User: The target is the putative Se/S carrier protein-like domain-containing protein from Treponema, and the binder is a nanobody of 117 residues, each chain numbered straight through from its first residue.
Target sequence: MNNEYLITFHTHFQALTCMRILEKNGLVKNGSVVIKLIPVPREVSSSCGTAVRLNLKKDIVFDKNYFNEIERDEFFKLGEDGKYIPV
Starting nanobody: QVQLQESGGGLVQAGGSLRLSCAASGSISSADALGWYRQAPGKQRELVAVIISGSTDYADSVKGRFTISRDNAKNTVYLQMDSLRPEDTAVYYCNAEYFGEEYRQYWGQGTQVTVSS

Folding the sequences together gives this model.
């Protein structure tokens, strides 16, 4: 089961800021959500070449509303076919 | 543990140039982000330039005038500042960030840049 999400950004500053905020989150601190700065996958269009990948443990639900105060572009979920699907 | 030390600040006329250096006591090759920040009197510290994921980005106010770079062999980060303006006057700080099992960041003590009109 794939529980992976991708966040894209308009600038590298936004990506870094997002990482700083996420590092303080309890689910990230306890390892329930693993975050990483990665190059934007080739199939995903973005004005910034850096994205944040989130890998959530099976029972963790992605909450898009958590990111309302974090400047970013778009959210994607990695589908079972290996394609990123906007969510 | 990484210690950062900035140098290269000083007084310069508007339109002039300065090159800031940030020497690190440990390897910066594994840093996830390397950046320059500045703080003018009475203002909040702001991000000026950053190296992240092998790419560079800049605050809009310095694009085309400032260039961030690094030399991993010398454990040094640079900020080349051209076409300086009085509004660039600030204390400039070097920063290194590591995102991994434990978040870590390190700051230098700062170097003063003063641009006279």
């Amino acid at each position: 089961m794939n529980n992976e999400y991708l966040i894209t950004f308009h600038t590298h500053f936004q990506a870094l800021t997002c990482m700083r905020i996420l590092e303080k989150n309890g689910l990230v601190k306890n390892g329930s959500v693993v975050i990483k700065l990665i190059p934007v996958p080739r199939e995903v269009s973005s004005s910034c070449g850096t994205a944040v990948r989130l890998n959530l443990k099976k029972d963790i639900v992605f909450d898009k509303n958590y990111f309302n105060e974090i400047e970013r572009d778009e959210f994607f979920k990695l589908g079972e076919d290996g394609k990123y699907i906007p969510v | 543990q990484v210690q950062l030390q900035e140098s290269g600040g000083g007084l310069v006329q508007a339109g002039g140039s300065l090159r800031l250096s940030c020497a690190a006591s440990g390897s910066i090759s594994s840093a996830d982000a390397l950046g320059w920040y500045r703080q003018a009197p009475g203002k909040q510290r702001e991000l000026v330039a950053v190296i992240i994921s092998g790419s560079t980005d800049y605050a809009d106010s310095v694009k085309g005038r400032f260039t961030i770079s690094r030399d991993n062999a010398k454990n040094t980060v640079y900020l080349q500042m051209d076409s300086l303006r009085p509004e660039d006057t600030a204390v400039y700080y070097c920063n290194a960030e590591y995102f991994g099992e434990e978040y870590r960041q390190y700051w230098g003590q700062g170097t003063q840049v003063t641009v006279s009109s």
All structures and binding effects discussed here are computed predictions; however plausible, none has been measured. The first variant is F99G, in CDR3. What does Phe99 touch, and what follows?

Model: In the parent, Phe99 lies against the target's Leu16, Met19, Arg20, Glu23 and Leu37, spanning a helix and a strand. With glycine there, predicted affinity decreases, and the model no longer settles on a reliable binding arrangement. As this is the only mutation, the loss belongs to it. Glycine has no side chain to cover that surface, which is the likely reason. The parent stays.

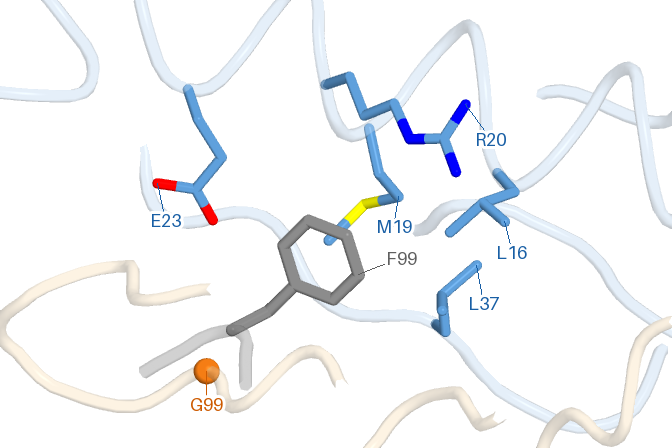
F99G laid onto the parent's pose, with the old side chain in gray, the new one in orange and target residues Leu16, Met19, Arg20, Glu23 and Leu37 in blue. The close-ups each come from a single predicted structure, whose polar contacts are dashed; the text goes by what most predictions agree on, which may be fewer bonds.

User: Next is I52V + D57Y, both in CDR2. What are those two doing beforehand?

Model: Ile52 packs against the target's His12, Leu16 and Leu37. Asp57 hydrogen-bonds to the backbone of target His12 and also rests on His12 and Phe13. The double variant is less likely to bind, by the model, and its contacts can't be read with confidence. Tyrosine lacks aspartate's negative charge, which may matter here, but the pair can't be separated. The parent is kept.

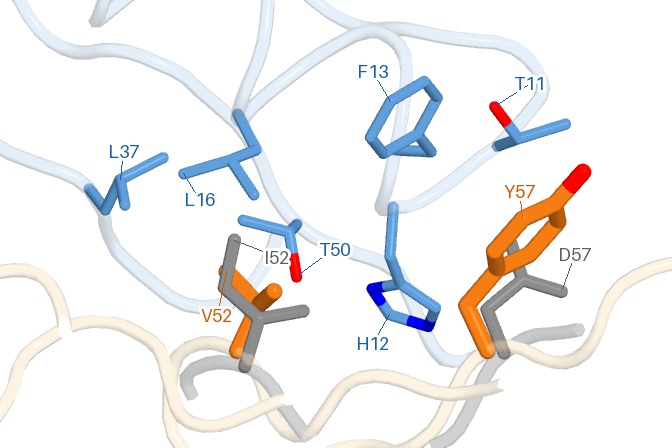
Close-up of I52V + D57Y with target residues Thr11, His12, Phe13, Leu16, Leu37 and Thr50.

User: What about two tyrosines in CDR2, V50Y + I52Y?

Model: Val50 sits on target Phe13, and Ile52 on target His12, Leu16 and Leu37. Predicted binding is reduced, without a dependable pose to show where the new rings go. Tyrosine is much larger than valine or isoleucine, so crowding is a plausible cause. The parent is unchanged.

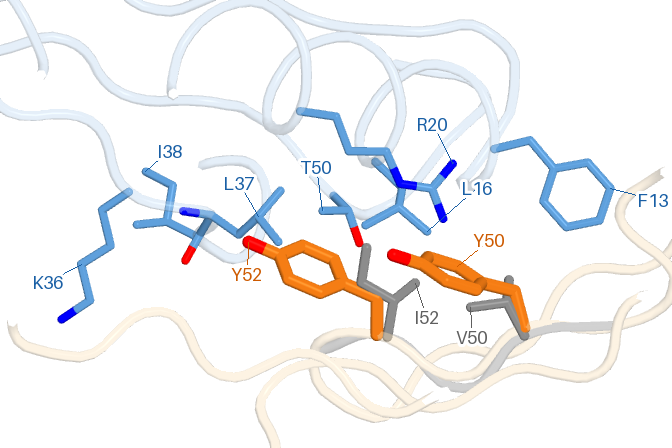
V50Y + I52Y laid onto the parent's pose, with target residues Phe13, Leu16, Arg20, Lys36, Leu37, Ile38 and Thr50.

User: Now V50F + T56S in CDR2, together with Y103D in CDR3?

Model: Val50 packs on target Phe13, Thr56 only grazes target His12, and Tyr103 lies against target Glu23. Predicted affinity decreases, and the new contacts remain uncertain. One possible cost is Y103D, which puts a negative charge near the equally negative Glu23. The parent carries on.

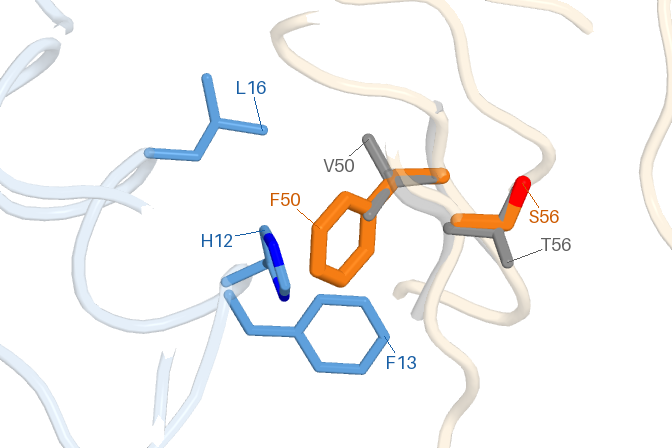
V50F + T56S laid onto the parent's pose, with target residues His12, Phe13 and Leu16.

User: And D57S + Y58I + F99M, which spans CDR2 and CDR3?

Model: Asp57 holds the backbone of target His12 and packs on His12 and Phe13. Tyr58 makes only slight contact with Phe13, while Phe99 covers Leu16, Met19, Arg20, Glu23 and Leu37 of the target. This variant is less likely to bind, by the model, and gives no trustworthy interface. Serine is small and uncharged, so it may be a poor stand-in for Asp57, though any of the three could contribute. The parent remains.

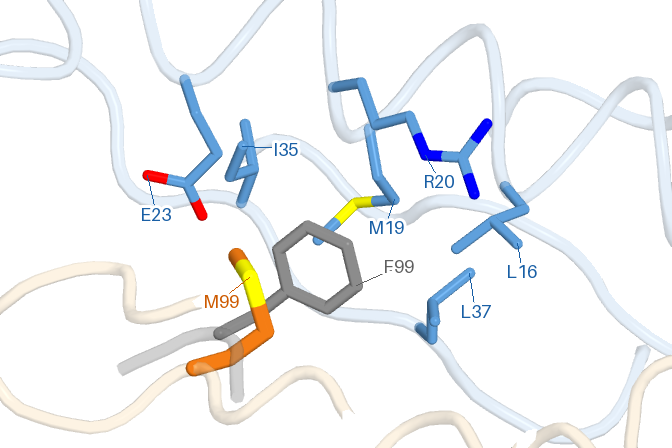
F99M laid onto the parent's pose, with target residues Leu16, Met19, Arg20, Glu23, Ile35 and Leu37.

User: Then S53Y + D57Q in CDR2 with E97S in CDR3?

Model: Ser53 makes faint contact with target Leu37 and Thr50. Asp57 has its hydrogen bond to the backbone of target His12, and Glu97 forms a salt bridge with target Arg20. Predicted binding is reduced, again with no clear arrangement. Glutamine is polar but uncharged, which hints that position 57 needs more than polarity. The parent doesn't change.

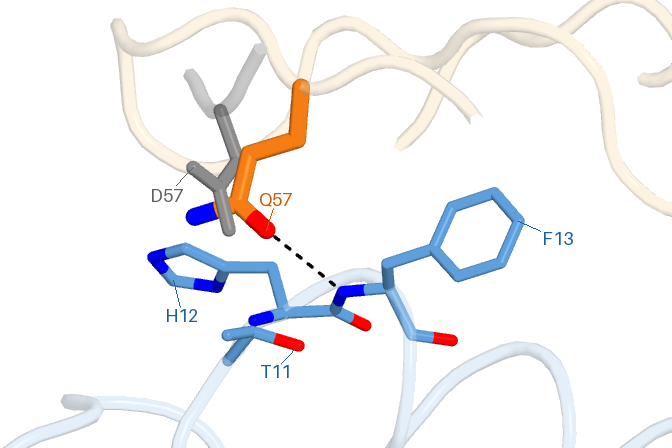
Close-up of D57Q with target residues Thr11, His12 and Phe13.

User: How does A33L + Y103P do, one mutation in CDR1 and one in CDR3?

Model: Ala33 packs on target Leu16, and Tyr103 on target Glu23. Predicted affinity decreases, and the model is unsure how the variant would sit. Proline removes the aromatic ring at 103, a likely cost. Whether leucine at 33 also hurts can't be told from this pair. The parent is retained.

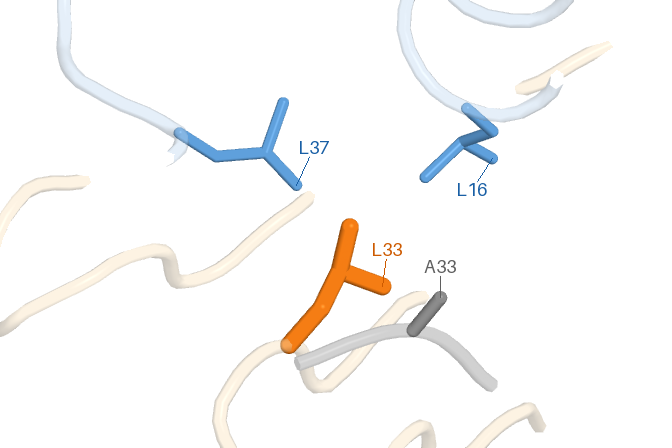
Close-up of A33L with target residues Leu16 and Leu37.

User: V50F returns in V50F + T56A + Y103N. What happens this time?

Model: The old contacts are Val50 on target Phe13, Thr56 brushing target His12, and Tyr103 on target Glu23. The variant is less likely to bind, by the model, and its new contacts are unresolved. Asparagine is neutral, so repulsion from Glu23 can't be the whole story at 103; losing the tyrosine ring fits both this variant and the Y103D one. The parent still leads.

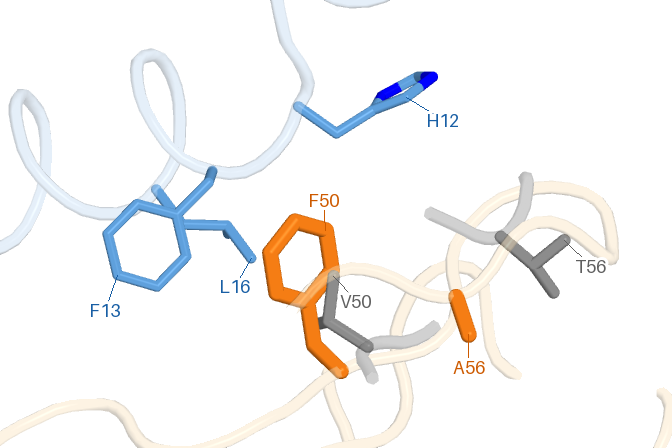
Close-up of V50F + T56A with target residues His12, Phe13 and Leu16.

User: What about S53W + D57K + Y58A, all in CDR2?

Model: Ser53 lightly meets target Leu37 and Thr50, Asp57 bonds to the backbone of His12 and packs on His12 and Phe13, and Tyr58 just reaches Phe13. Predicted binding is reduced, with no pose worth interpreting. Lysine reverses the charge at 57, a likely problem where an acid had been serving. The parent is untouched.

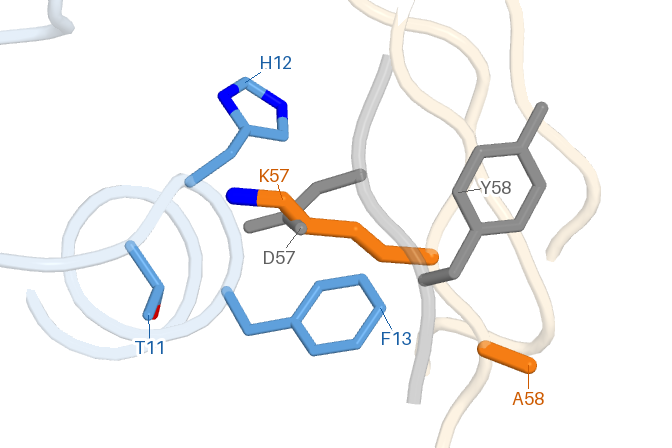
Close-up of D57K + Y58A with target residues Thr11, His12 and Phe13.

User: And D57H + Y58I, a smaller set in the same loop?

Model: Again Asp57 is hydrogen-bonded to the backbone of target His12 and packed on His12 and Phe13, with Tyr58 only marginally near Phe13. Predicted affinity decreases, and no firm contacts emerge. Histidine can form hydrogen bonds but isn't an acid, so the negative charge may be what is missed. The parent holds.

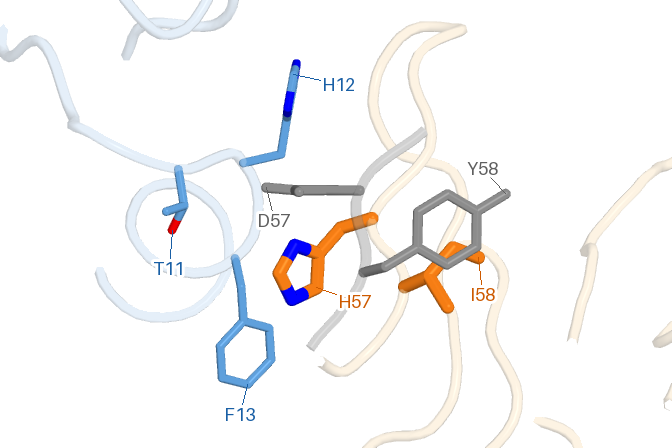
Close-up of D57H + Y58I with target residues Thr11, His12 and Phe13.

User: Next, V50L + I52H + Y58W, also in CDR2?

Model: Val50 rests on target Phe13, Ile52 on His12, Leu16 and Leu37, and Tyr58 hardly contacts Phe13. By the model, this variant is less likely to bind, and its interface is left undefined. Histidine is more polar than isoleucine, a probable mismatch beside two target leucines. The other two mutations may also play a part. The parent is kept.

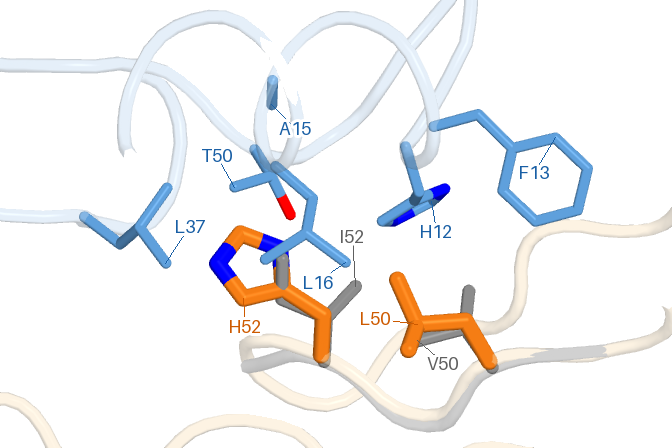
V50L + I52H laid onto the parent's pose, with target residues His12, Phe13, Ala15, Leu16, Leu37 and Thr50.

User: S55L + E97R pairs CDR2 with CDR3. How does it fare?

Model: Ser55 packs on target His12, and Glu97 makes the salt bridge with target Arg20. Predicted binding is reduced, and the complex isn't confidently placed. Arginine at 97 would bring a positive charge to a positive Arg20, so repulsion probably contributes. The parent stays in place.

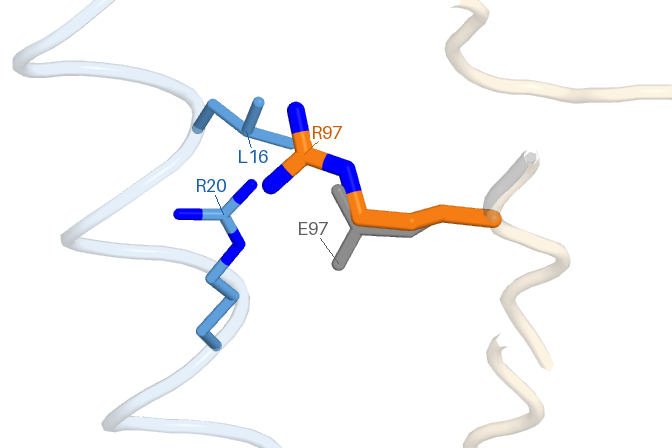
E97R laid onto the parent's pose, with target residues Leu16 and Arg20.

User: Would T56V + E97Q + F99Y behave differently, given that tyrosine keeps a ring at 99?

Model: Thr56 has a marginal contact with target His12, Glu97 its salt bridge to Arg20, and Phe99 its broad contact with Leu16, Met19, Arg20, Glu23 and Leu37. Predicted affinity decreases, with no reliable new contacts. Keeping an aromatic ring at 99 isn't enough in this company, but the contacts don't reveal which mutation costs most. The parent remains.

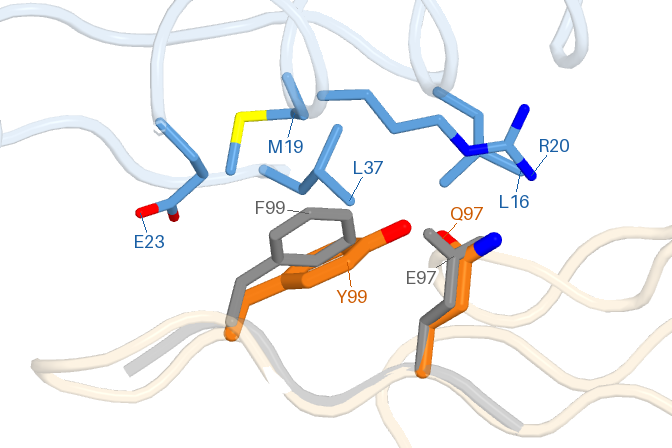
E97Q + F99Y laid onto the parent's pose, with target residues Leu16, Met19, Arg20, Glu23 and Leu37.

User: Now E97M + Y103R, both in CDR3?

Model: Glu97 is salt-bridged to target Arg20, and Tyr103 packs on target Glu23. The variant is less likely to bind, by the model, with its pose unresolved. Arginine could in principle attract Glu23, so charge doesn't explain the result, and the contacts offer no clear answer. The parent goes forward as before.

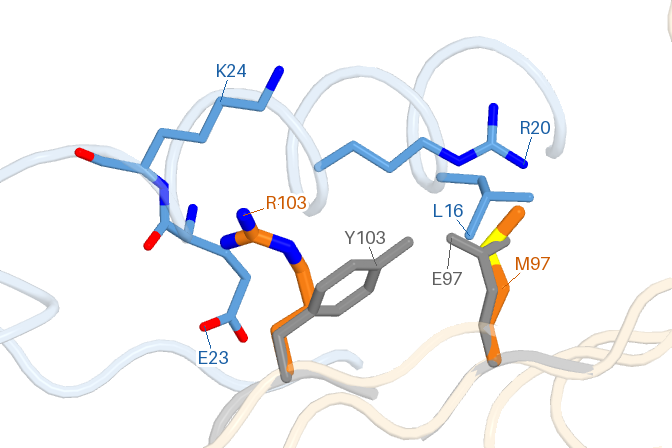
E97M + Y103R laid onto the parent's pose, with target residues Leu16, Arg20, Glu23 and Lys24.

User: And G100A + Y103K, with lysine facing Glu23?

Model: Gly100 scarcely meets target Glu23, while Tyr103 packs on it. Predicted binding is reduced, and no settled interface appears. Opposite charge doesn't rescue this variant either; the lost tyrosine ring may matter more, though G100A could also be at fault. The parent is unchanged.

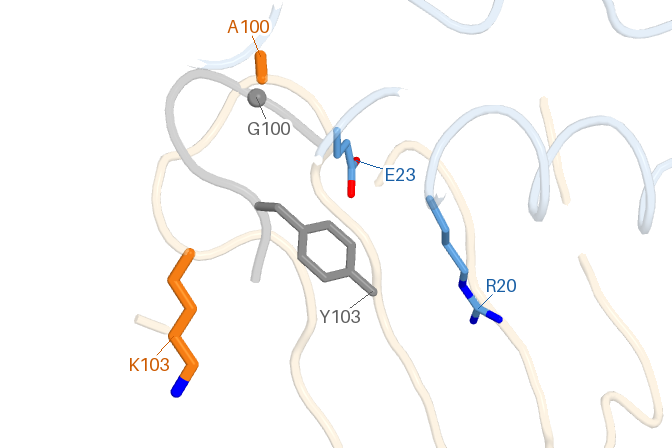
Close-up of G100A + Y103K with target residues Arg20 and Glu23.

User: What about D57E + E97M + R104E, which brings in position 104 of CDR3?

Model: Asp57 bonds to the backbone of target His12, and Glu97 to Arg20 through the salt bridge; Arg104 has no steady target contact. Predicted binding is improved, and this variant becomes the new parent.

The pose shifts. Glu57 now hydrogen-bonds to the backbone of His12 and Phe13 and to the His12 side chain, while Met97 packs on target Leu16, Arg20 and Leu37. Glu104 still touches nothing steadily. Ala33 and Ile52 lose Leu16, and Ser55 loses His12, but Leu47 gains Leu16 and Gln44 a hydrogen bond to Lys24. Glutamate keeps the acid with a longer reach, a likely help, although the three mutations share the credit.

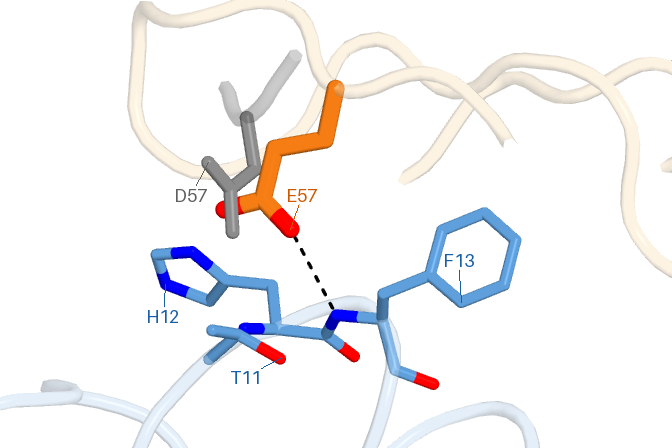
Close-up of D57E with target residues Thr11, His12 and Phe13.

User: On this new parent, what does A33I + M97Y do?

Model: Ala33 has no steady target contact now, and Met97 packs on target Leu16, Arg20 and Leu37. Predicted affinity increases greatly, so the variant becomes the parent.

Ile33 packs on Leu16, and Tyr97 both packs on Leu37 and hydrogen-bonds to its backbone. Phe99 gains Ile38 and Pro39, and Glu104 reaches Lys36. Some contacts go: Asn95 to Arg20, the Glu101 backbone to Lys36, and Tyr103 to Met19. Tyrosine can combine a greasy ring with a hydrogen bond, which probably suits this strand, but the gain belongs to the pair.

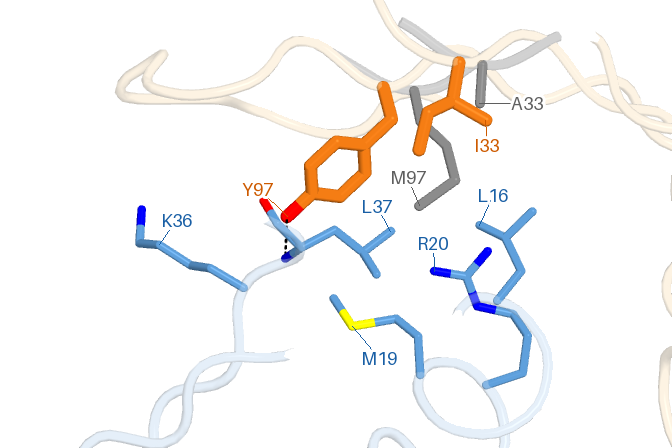
Close-up of A33I + M97Y with target residues Leu16, Met19, Arg20, Lys36 and Leu37.

User: And E104D, on that parent?

Model: Glu104 packs on target Lys36 and forms a salt bridge with it. With aspartate, the variant is more likely to bind, by the model, and it replaces the parent.

Asp104 keeps both contacts, and the backbones of Glu101 and Glu102 now hydrogen-bond to Lys36. The mutation stands alone, so the gain is its own. The shorter acid may simply suit this loop better.

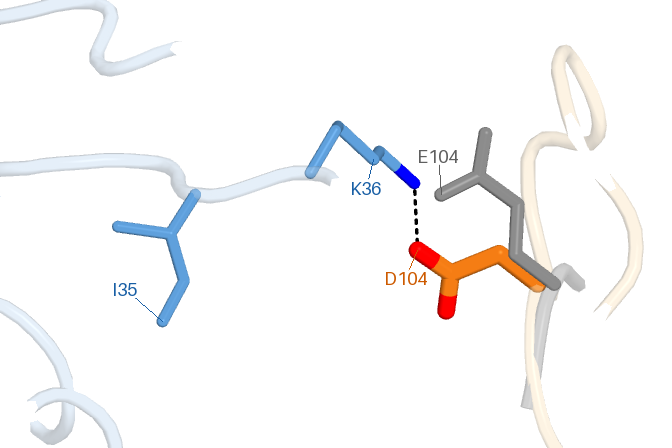
Close-up of E104D with target residues Ile35 and Lys36.

User: Which design is best overall, then?

Model: The last one, carrying A33I, D57E, E97Y and R104D relative to the start. Its predicted affinity is far higher than the starting design's, and its modelled interface is confident.
Final nanobody: QVQLQESGGGLVQAGGSLRLSCAASGSISSADILGWYRQAPGKQRELVAVIISGSTEYADSVKGRFTISRDNAKNTVYLQMDSLRPEDTAVYYCNAYYFGEEYDQYWGQGTQVTVSS

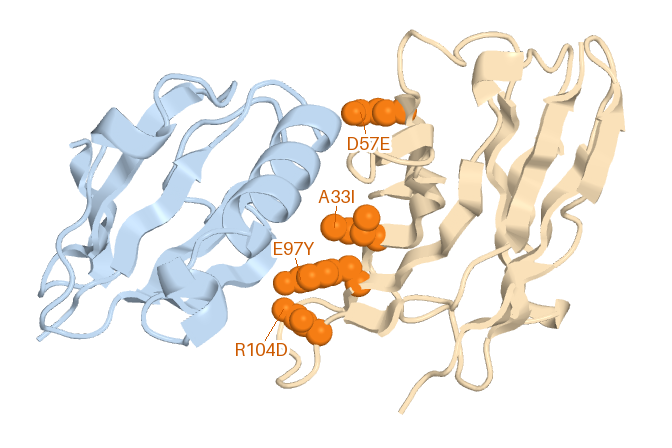
The whole final complex, with the target in pale blue, the nanobody in pale orange and the side chains that differ from the start as orange spheres.

User: So what does this target want from a binder?

Model: The predictions favor a greasy center ringed by well-placed charge.

At 57, they favor an acid, with glutamate in the best design holding His12 and Phe13 of the target. Tyrosine, serine, glutamine, lysine and histidine all appear in losing variants, though never alone.

At 99, keep phenylalanine, which ends up on target Leu37, Ile38 and Pro39. Glycine fails by itself; methionine and tyrosine fail only in company.

At 97, the starting salt bridge to Arg20 is dispensable. Tyrosine works alongside Ile33, methionine has mixed results, and arginine, serine and glutamine sit in losing sets. Isoleucine at 33 meets Leu16, but leucine there was tried only in a losing pair on the first parent.

At 104, a short acid suits Lys36, and aspartate's edge over glutamate is the cleanest gain here.

Val50 and Ile52 are best left alone: larger side chains at 50, and valine, tyrosine or histidine at 52, all occur in losing variants. Tyr103 is also safer kept, though its replacements were never tested singly and it has no listed contact in the final interface.

The framework helps too. Leu47 covers Phe13 and Leu16, Tyr37 and Trp107 pack on Arg20, Gln44 bonds to Lys24, and Gln105 bonds to Arg20 and Glu23.

Above all, avoid emptying position 99, and be wary of positive charge at 57 or facing Arg20.